Designing a minibinder for transcription elongation factor GreA

The target is GreA, a bacterial transcription elongation factor, here from the Microgenomates group. Its binding site combines strands, loops and a short stretch of helix, with hydrophobic side chains lying among polar and charged ones.

Target sequence: MKKVQLTNEGLKKLEKELVELTDGKRAKAIQRLHNARAMGDLSENSEYSAAKEDLAFIEGRIQEIEELLKNVEVIQNNNQSNKITLGSRLTVEANKIQDNLQIVGEYEADPLNKKLSAKSPIGSALLGKKVGDIIEVAVPAGKIKYKILEIK

Starting 94-residue helical minibinder: SPFMDAIAHLRRIIALIRKVNPKRASRLAKMLDKVEKSGSVKELETFFFLMLVVLAEELAEIQKKLSGKGADKIGEEFDLAGEKLMQAVAEANQ

Predicted complex (target, then binder):
Amino acid sequence: MKKVQLTNEGLKKLEKELVELTDGKRAKAIQRLHNARAMGDLSENSEYSAAKEDLAFIEGRIQEIEELLKNVEVIQNNNQSNKITLGSRLTVEANKIQDNLQIVGEYEADPLNKKLSAKSPIGSALLGKKVGDIIEVAVPAGKIKYKILEIK
Amino acid sequence: SPFMDAIAHLRRIIALIRKVNPKRASRLAKMLDKVEKSGSVKELETFFFLMLVVLAEELAEIQKKLSGKGADKIGEEFDLAGEKLMQAVAEANQ
Repeated sequence: MKKVQLTNEGLKKLEKELVELTDGKRAKAIQRLHNARAMGDLSENSEYSAAKEDLAFIEGRIQEIEELLKNVEVIQNNNQSNKITLGSRLTVEANKIQDNLQIVGEYEADPLNKKLSAKSPIGSALLGKKVGDIIEVAVPAGKIKYKILEIK
Repeated sequence: SPFMDAIAHLRRIIALIRKVNPKRASRLAKMLDKVEKSGSVKELETFFFLMLVVLAEELAEIQKKLSGKGADKIGEEFDLAGEKLMQAVAEANQ
């Protein structure tokens, strides 16, 4: 199974979600199920069914997160350090011309202000790279090389 | 001047993009008009990187809708635009 690449922030978010599920939501879902059974036959099919579905979703999500965490490779963003992550600001060179840019999420993308989506062809190719790395991006008549000069 | 030469090459690319994505080509043309009026080499560099992003995003449609000669022409004009932009940057740093 291939490793799943996450930032430190992404890993912490998954770990926090796992704790919230295991220490909070699962216990509440079990209580909801218990309460639905205790109410007897009133409108029990809908509430009991909903409680069962909620618990099943929670258990499924827990299992999914646990599997992801077994296979995670953390992309280090250690103090503006050595690899490009979401949010990184960097200096690149293409066709011997340098520019500064930042890798951002799709809602934040604004190429005119040097903010490239992490999902764009260039942004996705830059993720996980380090100073000195060269990426190639496909364009209509070939490939353009981007060299990473600095991660700020 | 190298600045205006780079703009000319970029305009030829925009004309080819118009055959693939007319709305995007119109937006790019308006943006390049503003860059030209500004005379700013820095703004031209920003536009050059934007063009690269656009070319990467439009690659499949360019290959589908333009002949091999059209795709080659885009690449050729982009390389020439880059050369002229590099000259403009060098002149601005003097």

Every structure and every effect on binding here is a computational prediction, not a measurement. Each round alters the best design so far, called the reference.

Problem 1. The binder receives Phe49→Trp in helix 3, with Gly75→Trp and Met86→Tyr in helix 4. On the target, Phe49 rests against Val92, Ala94, Ile97, Gln98, Asp99 and Tyr146, Gly75 grazes Ala141, and Met86 meets Lys96. Does this set improve or worsen predicted binding?

Solution. It worsens it, and the starting design remains the reference. The variant cannot be placed reliably on the target. Three larger side chains may crowd the interface, but none can be blamed individually.

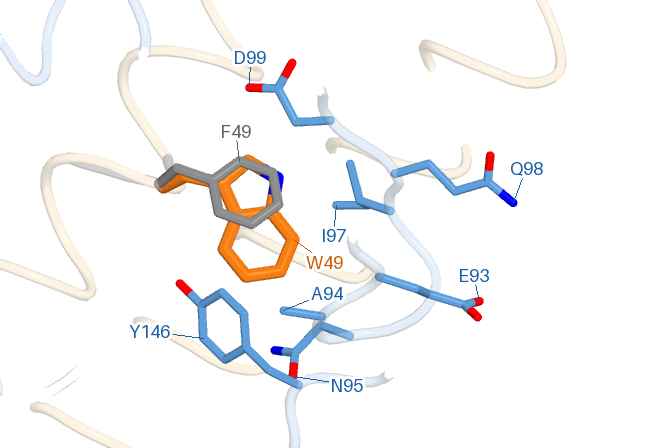
Phe49→Trp is overlaid on the earlier pose, with the old side chain gray, the new one orange and target residues, including Ile97 and Tyr146, blue. Only one of the repeated predictions is pictured each time, with dashes for its possible hydrogen bonds; only those that persist from model to model count as bonds in the text.

Problem 2. Binder Lys42, in helix 3, has no lasting contact with the target. What would you expect from Lys42→Asp?

Solution. Expect weaker binding. No dependable complex emerges, and contacts do not explain the loss. The charge reversal or aspartate's low helix propensity might contribute.

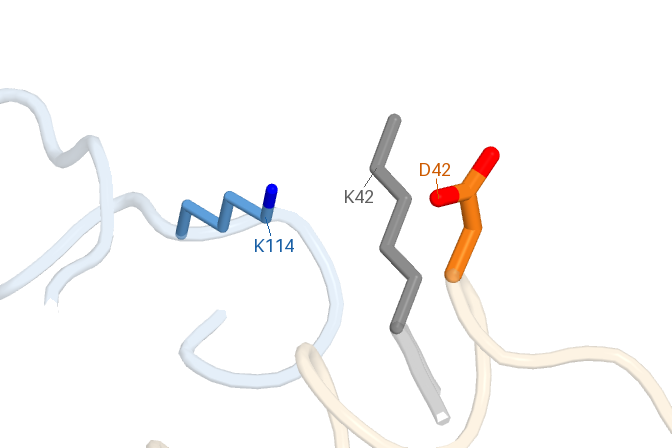
Lys42→Asp is overlaid on the earlier pose near target Lys114.

Problem 3. This round combines Leu52→Val and Leu55→Ile in helix 3 with Asp72→Tyr in helix 4. Leu52 touches target Ile144 and Tyr146, Leu55 touches target Pro140, and Asp72 brushes target Ala141. Does the variant gain or lose predicted affinity?

Solution. It loses affinity in the model, and its placement becomes uncertain. Valine and isoleucine branch close to the backbone and may suit this helix less than leucine, though the changes are not separated here.

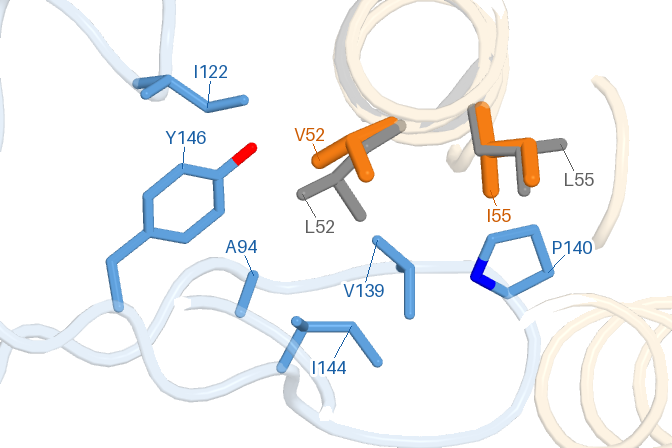
Leu52→Val and Leu55→Ile are overlaid on the earlier pose near target Pro140, Ile144 and Tyr146.

Problem 4. In helix 3, Glu45 lies against target Ile97, Leu52 against target Ile144 and Tyr146, and Ala56 against target Pro121. Could Glu45→Asn, Leu52→Val and Ala56→Phe together weaken the interaction?

Solution. Yes, they are predicted to weaken it, leaving no trustworthy bound arrangement. One possibility is that phenylalanine overfills the space alanine occupies.

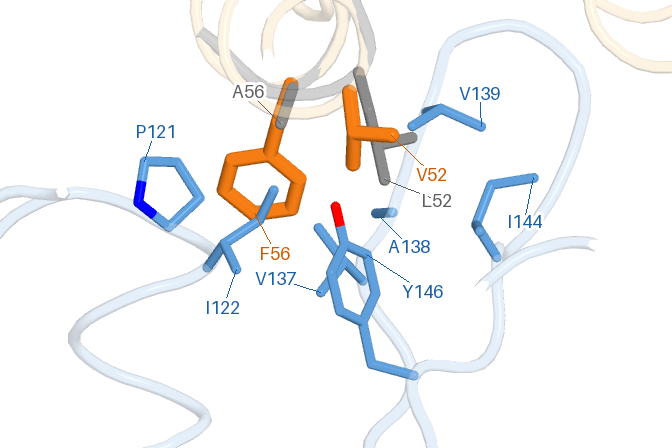
Leu52→Val and Ala56→Phe are overlaid on the earlier pose near target Pro121, Ile122 and Tyr146.

Problem 5. Asp72→Val alters the helix 4 residue that skims target Ala141. Compared with the reference, does predicted binding improve?

Solution. No, it is on a par, and the change is not kept. Val72 has no persistent target contact, while binder Thr46 picks up target Lys114. Position 72 seems to contribute little.

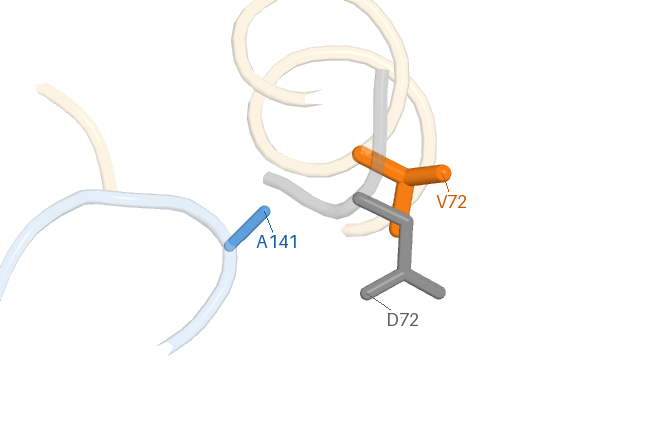
Asp72→Val is shown beside target Ala141.

Problem 6. Binder Glu45 leans on target Ile97 from helix 3. In the model, does Glu45→Trp tighten or loosen the complex?

Solution. It loosens it, and the binder finds no convincing position. A hydrophobic neighbor does not guarantee room for a large ring, and glutamate may fit better because it can touch Ile97 while keeping its charge in water.

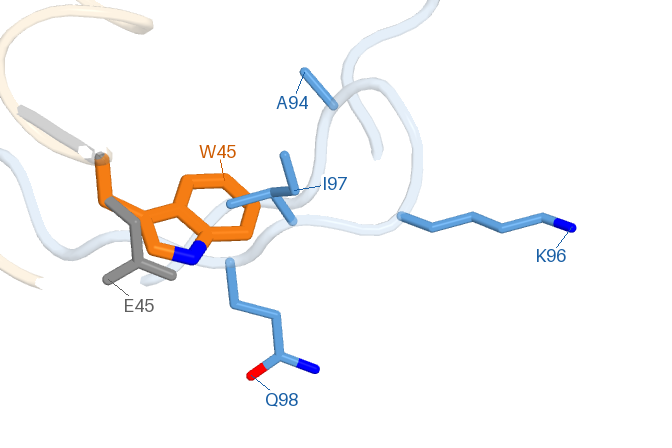
Glu45→Trp is overlaid on the earlier pose near target Lys96 and Ile97.

Problem 7. Leu55→Ile is now made alone, where helix 3 meets target Pro140. Does it improve or worsen predicted binding?

Solution. It worsens it, with no reliable complex to inspect. The two side chains are isomers, so shape or helix preference probably matters more here than hydrophobicity.

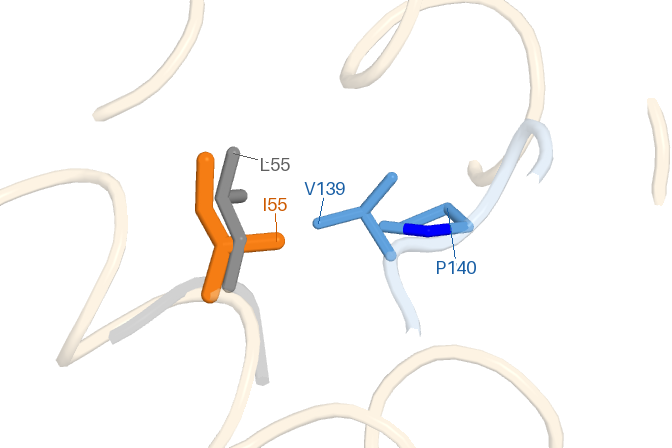
Leu55→Ile is shown with target Val139 and Pro140.

Problem 8. Met31 in helix 2 touches target Leu112. In helix 3, Ala56 meets target Pro121, and Glu57 grazes target Ser120 and Pro121. What would you expect from Met31→Trp, Ala56→Arg and Glu57→Asn?

Solution. Expect weaker binding, probably. The bound arrangement is again uncertain. Both large replacements for Ala56 occur in poorer variants, which suggests limited room, but neither is tested alone.

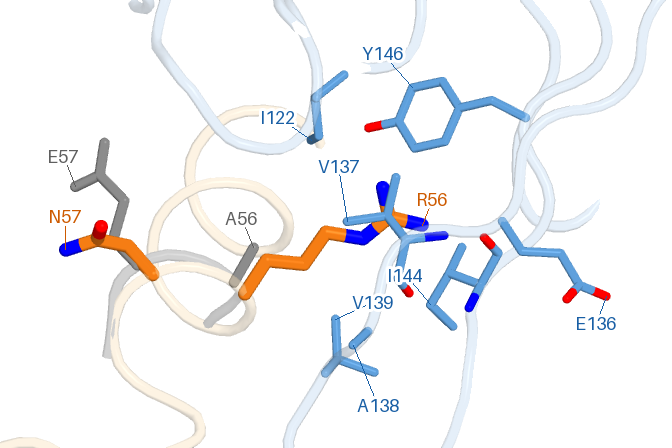
Ala56→Arg and Glu57→Asn are overlaid on the earlier pose near target Ile122, Val137 and Val139.

Problem 9. Lys23→Glu reverses a charge in helix 2, at a position with no stable target contact. Does the variant gain or lose affinity?

Solution. Neither; predicted affinity is conserved, and the starting design is still the reference. Glu23 also stays free of the target, which may explain the tolerance. Binder Met86 adds a contact with target Ile97, without evident benefit.

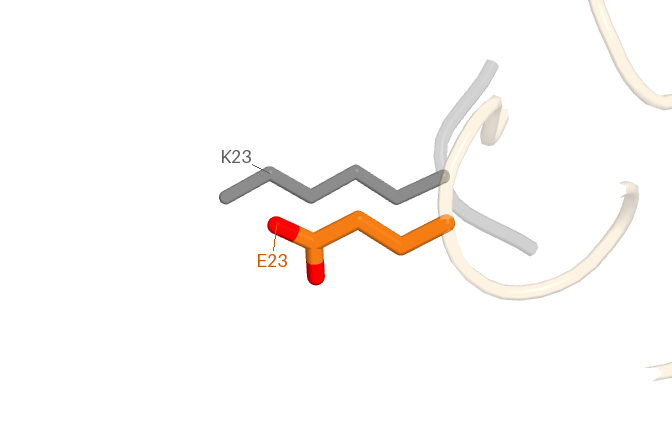
Lys23→Glu is shown with no target residue near enough to draw.

Problem 10. Leu59 in helix 3 sits against target Ala138, Val139 and Pro140. Could Leu59→Asn weaken the interaction?

Solution. Unlikely; it is predicted to strengthen it greatly, and this variant becomes the reference. Asn59 keeps Val139 and Pro140 but releases Ala138. Binder Leu52 now reaches target Ala94 and Asn95, and trades its packing against target Tyr146 for a hydrogen bond from its own backbone to that residue. Binder Phe49 loses target Ala94. The benefit may come from helix 3 settling differently, more than from asparagine's own contacts.

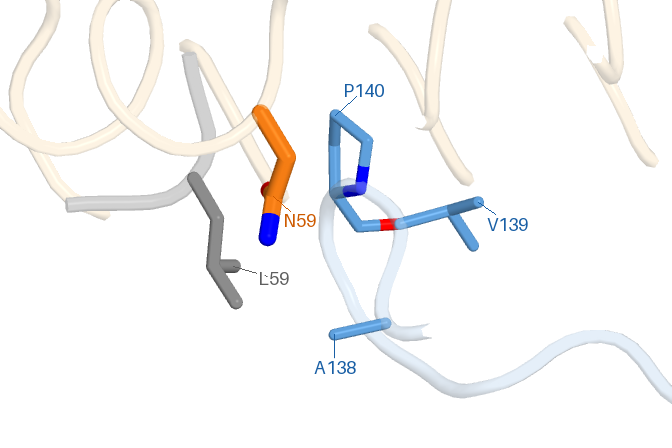
Leu59→Asn is shown with target Ala138, Val139 and Pro140.

Problem 11. In the new reference, Glu57 in helix 3 touches target Pro111 and hydrogen-bonds to target Ser120. In helix 4, Ala71 meets target Pro140 and Asp72 brushes target Ala141. Do Glu57→Lys, Ala71→Leu and Asp72→Glu improve binding?

Solution. No, predicted binding declines sharply. Lys57 only grazes target Pro121, Leu71 skims target Pro140 and Ala141, and Glu72 stays marginal. Binder Arg27 loses its salt bridge to target Asp110, and both it and binder Leu28 leave target Leu112. Binder Met31, Leu50 and Leu52 gain contacts with target Leu112, Pro111 and Tyr146, respectively, which apparently cannot offset the losses.

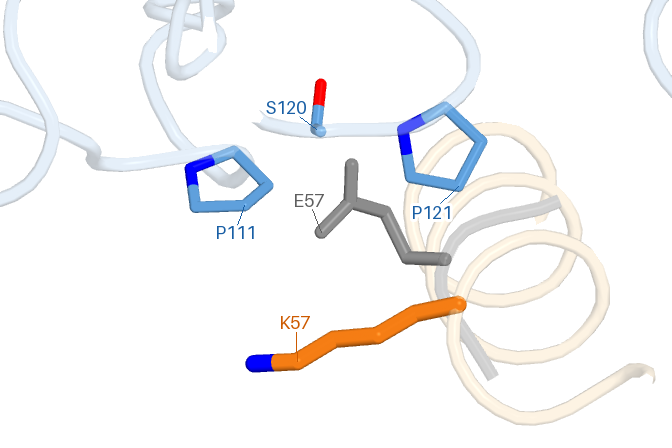
Glu57→Lys is shown with target Pro111, Ser120 and Pro121.

Problem 12. Along helix 3, Glu45 contacts target Ile97, and Asn59 contacts target Val139 and Pro140. Do Glu45→Trp and Asn59→Tyr tighten or loosen the modelled complex?

Solution. They loosen it greatly, and no credible placement remains. Trp45 is already unfavorable alone in round 6, so tyrosine's share is unknown.

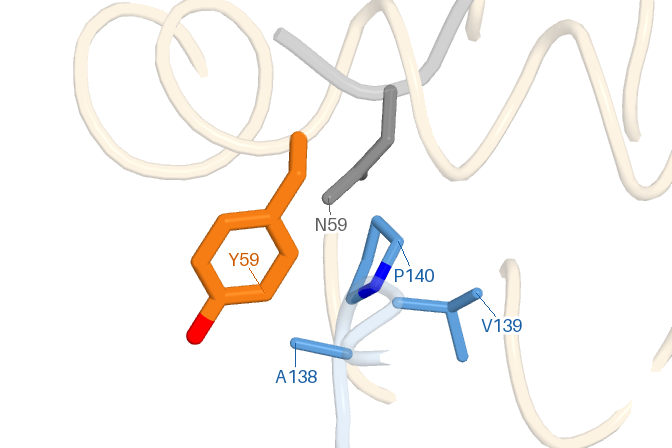
Asn59→Tyr is shown with target Ala138, Val139 and Pro140.

Problem 13. Also in helix 3, Leu50 touches target Leu112, and Val53 touches target Leu116 and Ile122. Do Leu50→Val and Val53→Ile improve or worsen predicted binding?

Solution. They improve it, and both join Asn59 in the reference. Val50 retains Leu112, while Ile53 keeps its partners and adds target Pro111 and Lys114. Binder Met31 gains target Leu112, and binder Phe49 gains target Lys114. The hydrogen bonds to target Tyr146 and Ser120 disappear, so broader packing seems to outweigh them, though neither change can take sole credit.

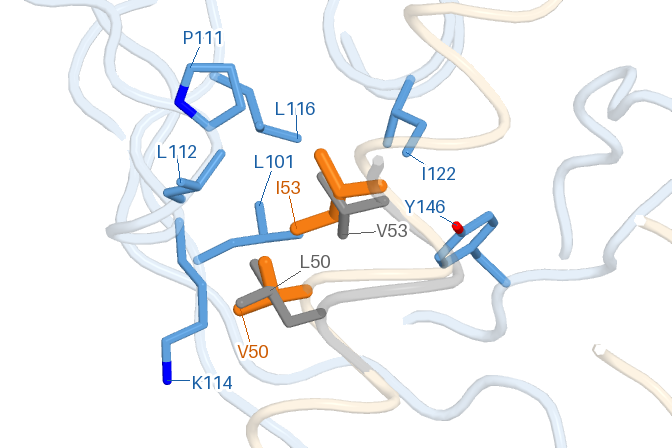
Val53→Ile and Leu50→Val are shown with target Pro111, Leu112, Lys114, Leu116 and Ile122.

Problem 14. Asn59 in helix 3 still lies against target Val139 and Pro140. What would you expect from Asn59→Met?

Solution. Expect weaker binding, so the reference stands. Met59 touches the same residues, but binder Leu52 loses target Asn95. The longer, flexible side chain may shift the helix without adding useful packing.

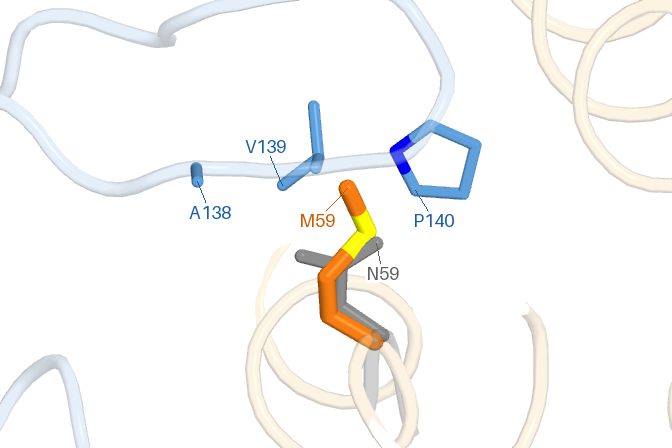
Asn59→Met is shown with target Ala138, Val139 and Pro140.

Problem 15. Asp5 in helix 1 has no regular target contact. In helix 3, Leu52 touches target Ala94, Asn95 and Ile144, and Asn59 touches target Val139 and Pro140. With Asp5→Glu, Leu52→Gly and Asn59→Leu, does the binder gain or lose affinity?

Solution. It gains predicted affinity, and all three changes are kept. Glu5 stays off the interface, Gly52 lightly touches target Val139, Ile144 and Tyr146, and Leu59 recovers target Ala138 alongside Val139 and Pro140. Binder Glu45 and Phe48 gain target Ile97 and Asn95, respectively, while target Lys114 passes from binder Ile53 to Val50. Removing the side chain at 52 may let the helix settle in a way that suits leucine at 59, but no variant isolates that effect.

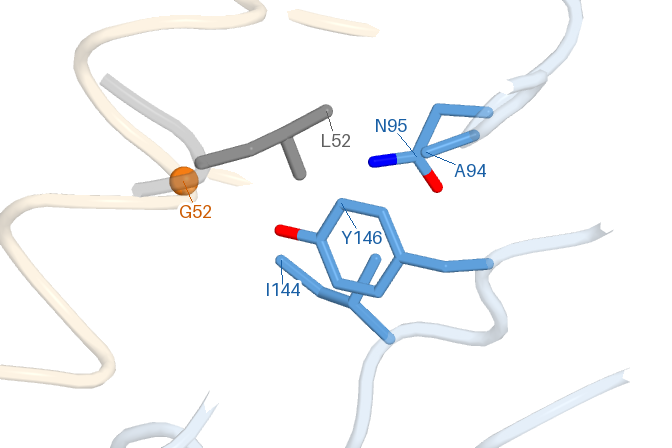
Leu52→Gly is shown with target Ala94, Asn95, Ile144 and Tyr146.

The round 15 design is the best overall, with far better predicted binding than the start. It carries Asp5→Glu, Leu50→Val, Leu52→Gly and Val53→Ile, and position 59 is leucine again.

Final sequence: SPFMEAIAHLRRIIALIRKVNPKRASRLAKMLDKVEKSGSVKELETFFFVMGIVLAEELAEIQKKLSGKGADKIGEEFDLAGEKLMQAVAEANQ

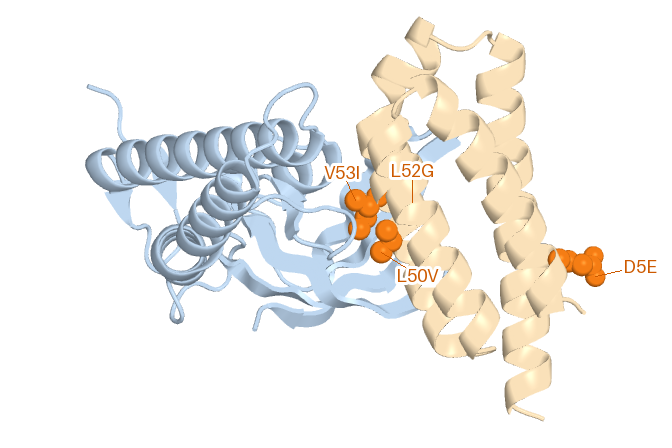
The final complex shows the target in pale blue, the binder in pale orange and side chains that differ from the start as orange spheres.

The predictions favor a largely hydrophobic face on binder helix 3. Aromatic Phe49 lies against target Val92, Leu101 and Tyr146, and Phe48 against target Asn95 and Ile97. The branched pair Val50 and Ile53 covers target Pro111, Leu112, Lys114, Leu116 and Ile122. Leucine is preferred to isoleucine at binder position 55, beside target Val139, and the best design has small residues at 52 and 56. Position 59 appears to depend on context: asparagine is favored alongside Leu52, while leucine works alongside Gly52.

Around this core, binder Arg24, Arg27, Leu28 and Met31 gather on target Leu112, and binder Ile62 and Ile74 cover target Pro140. Polar support comes from binder Arg27 in a salt bridge with target Asp110, and binder Thr46 in a hydrogen bond with target Asp99.

On the binder, the predictions disfavor Asp42, Trp45, Ile55 and methionine in place of Asn59, each tested alone. Combined changes suggest, less firmly, avoiding bulky residues at 56, tryptophan at 49 and the replacement of Glu57.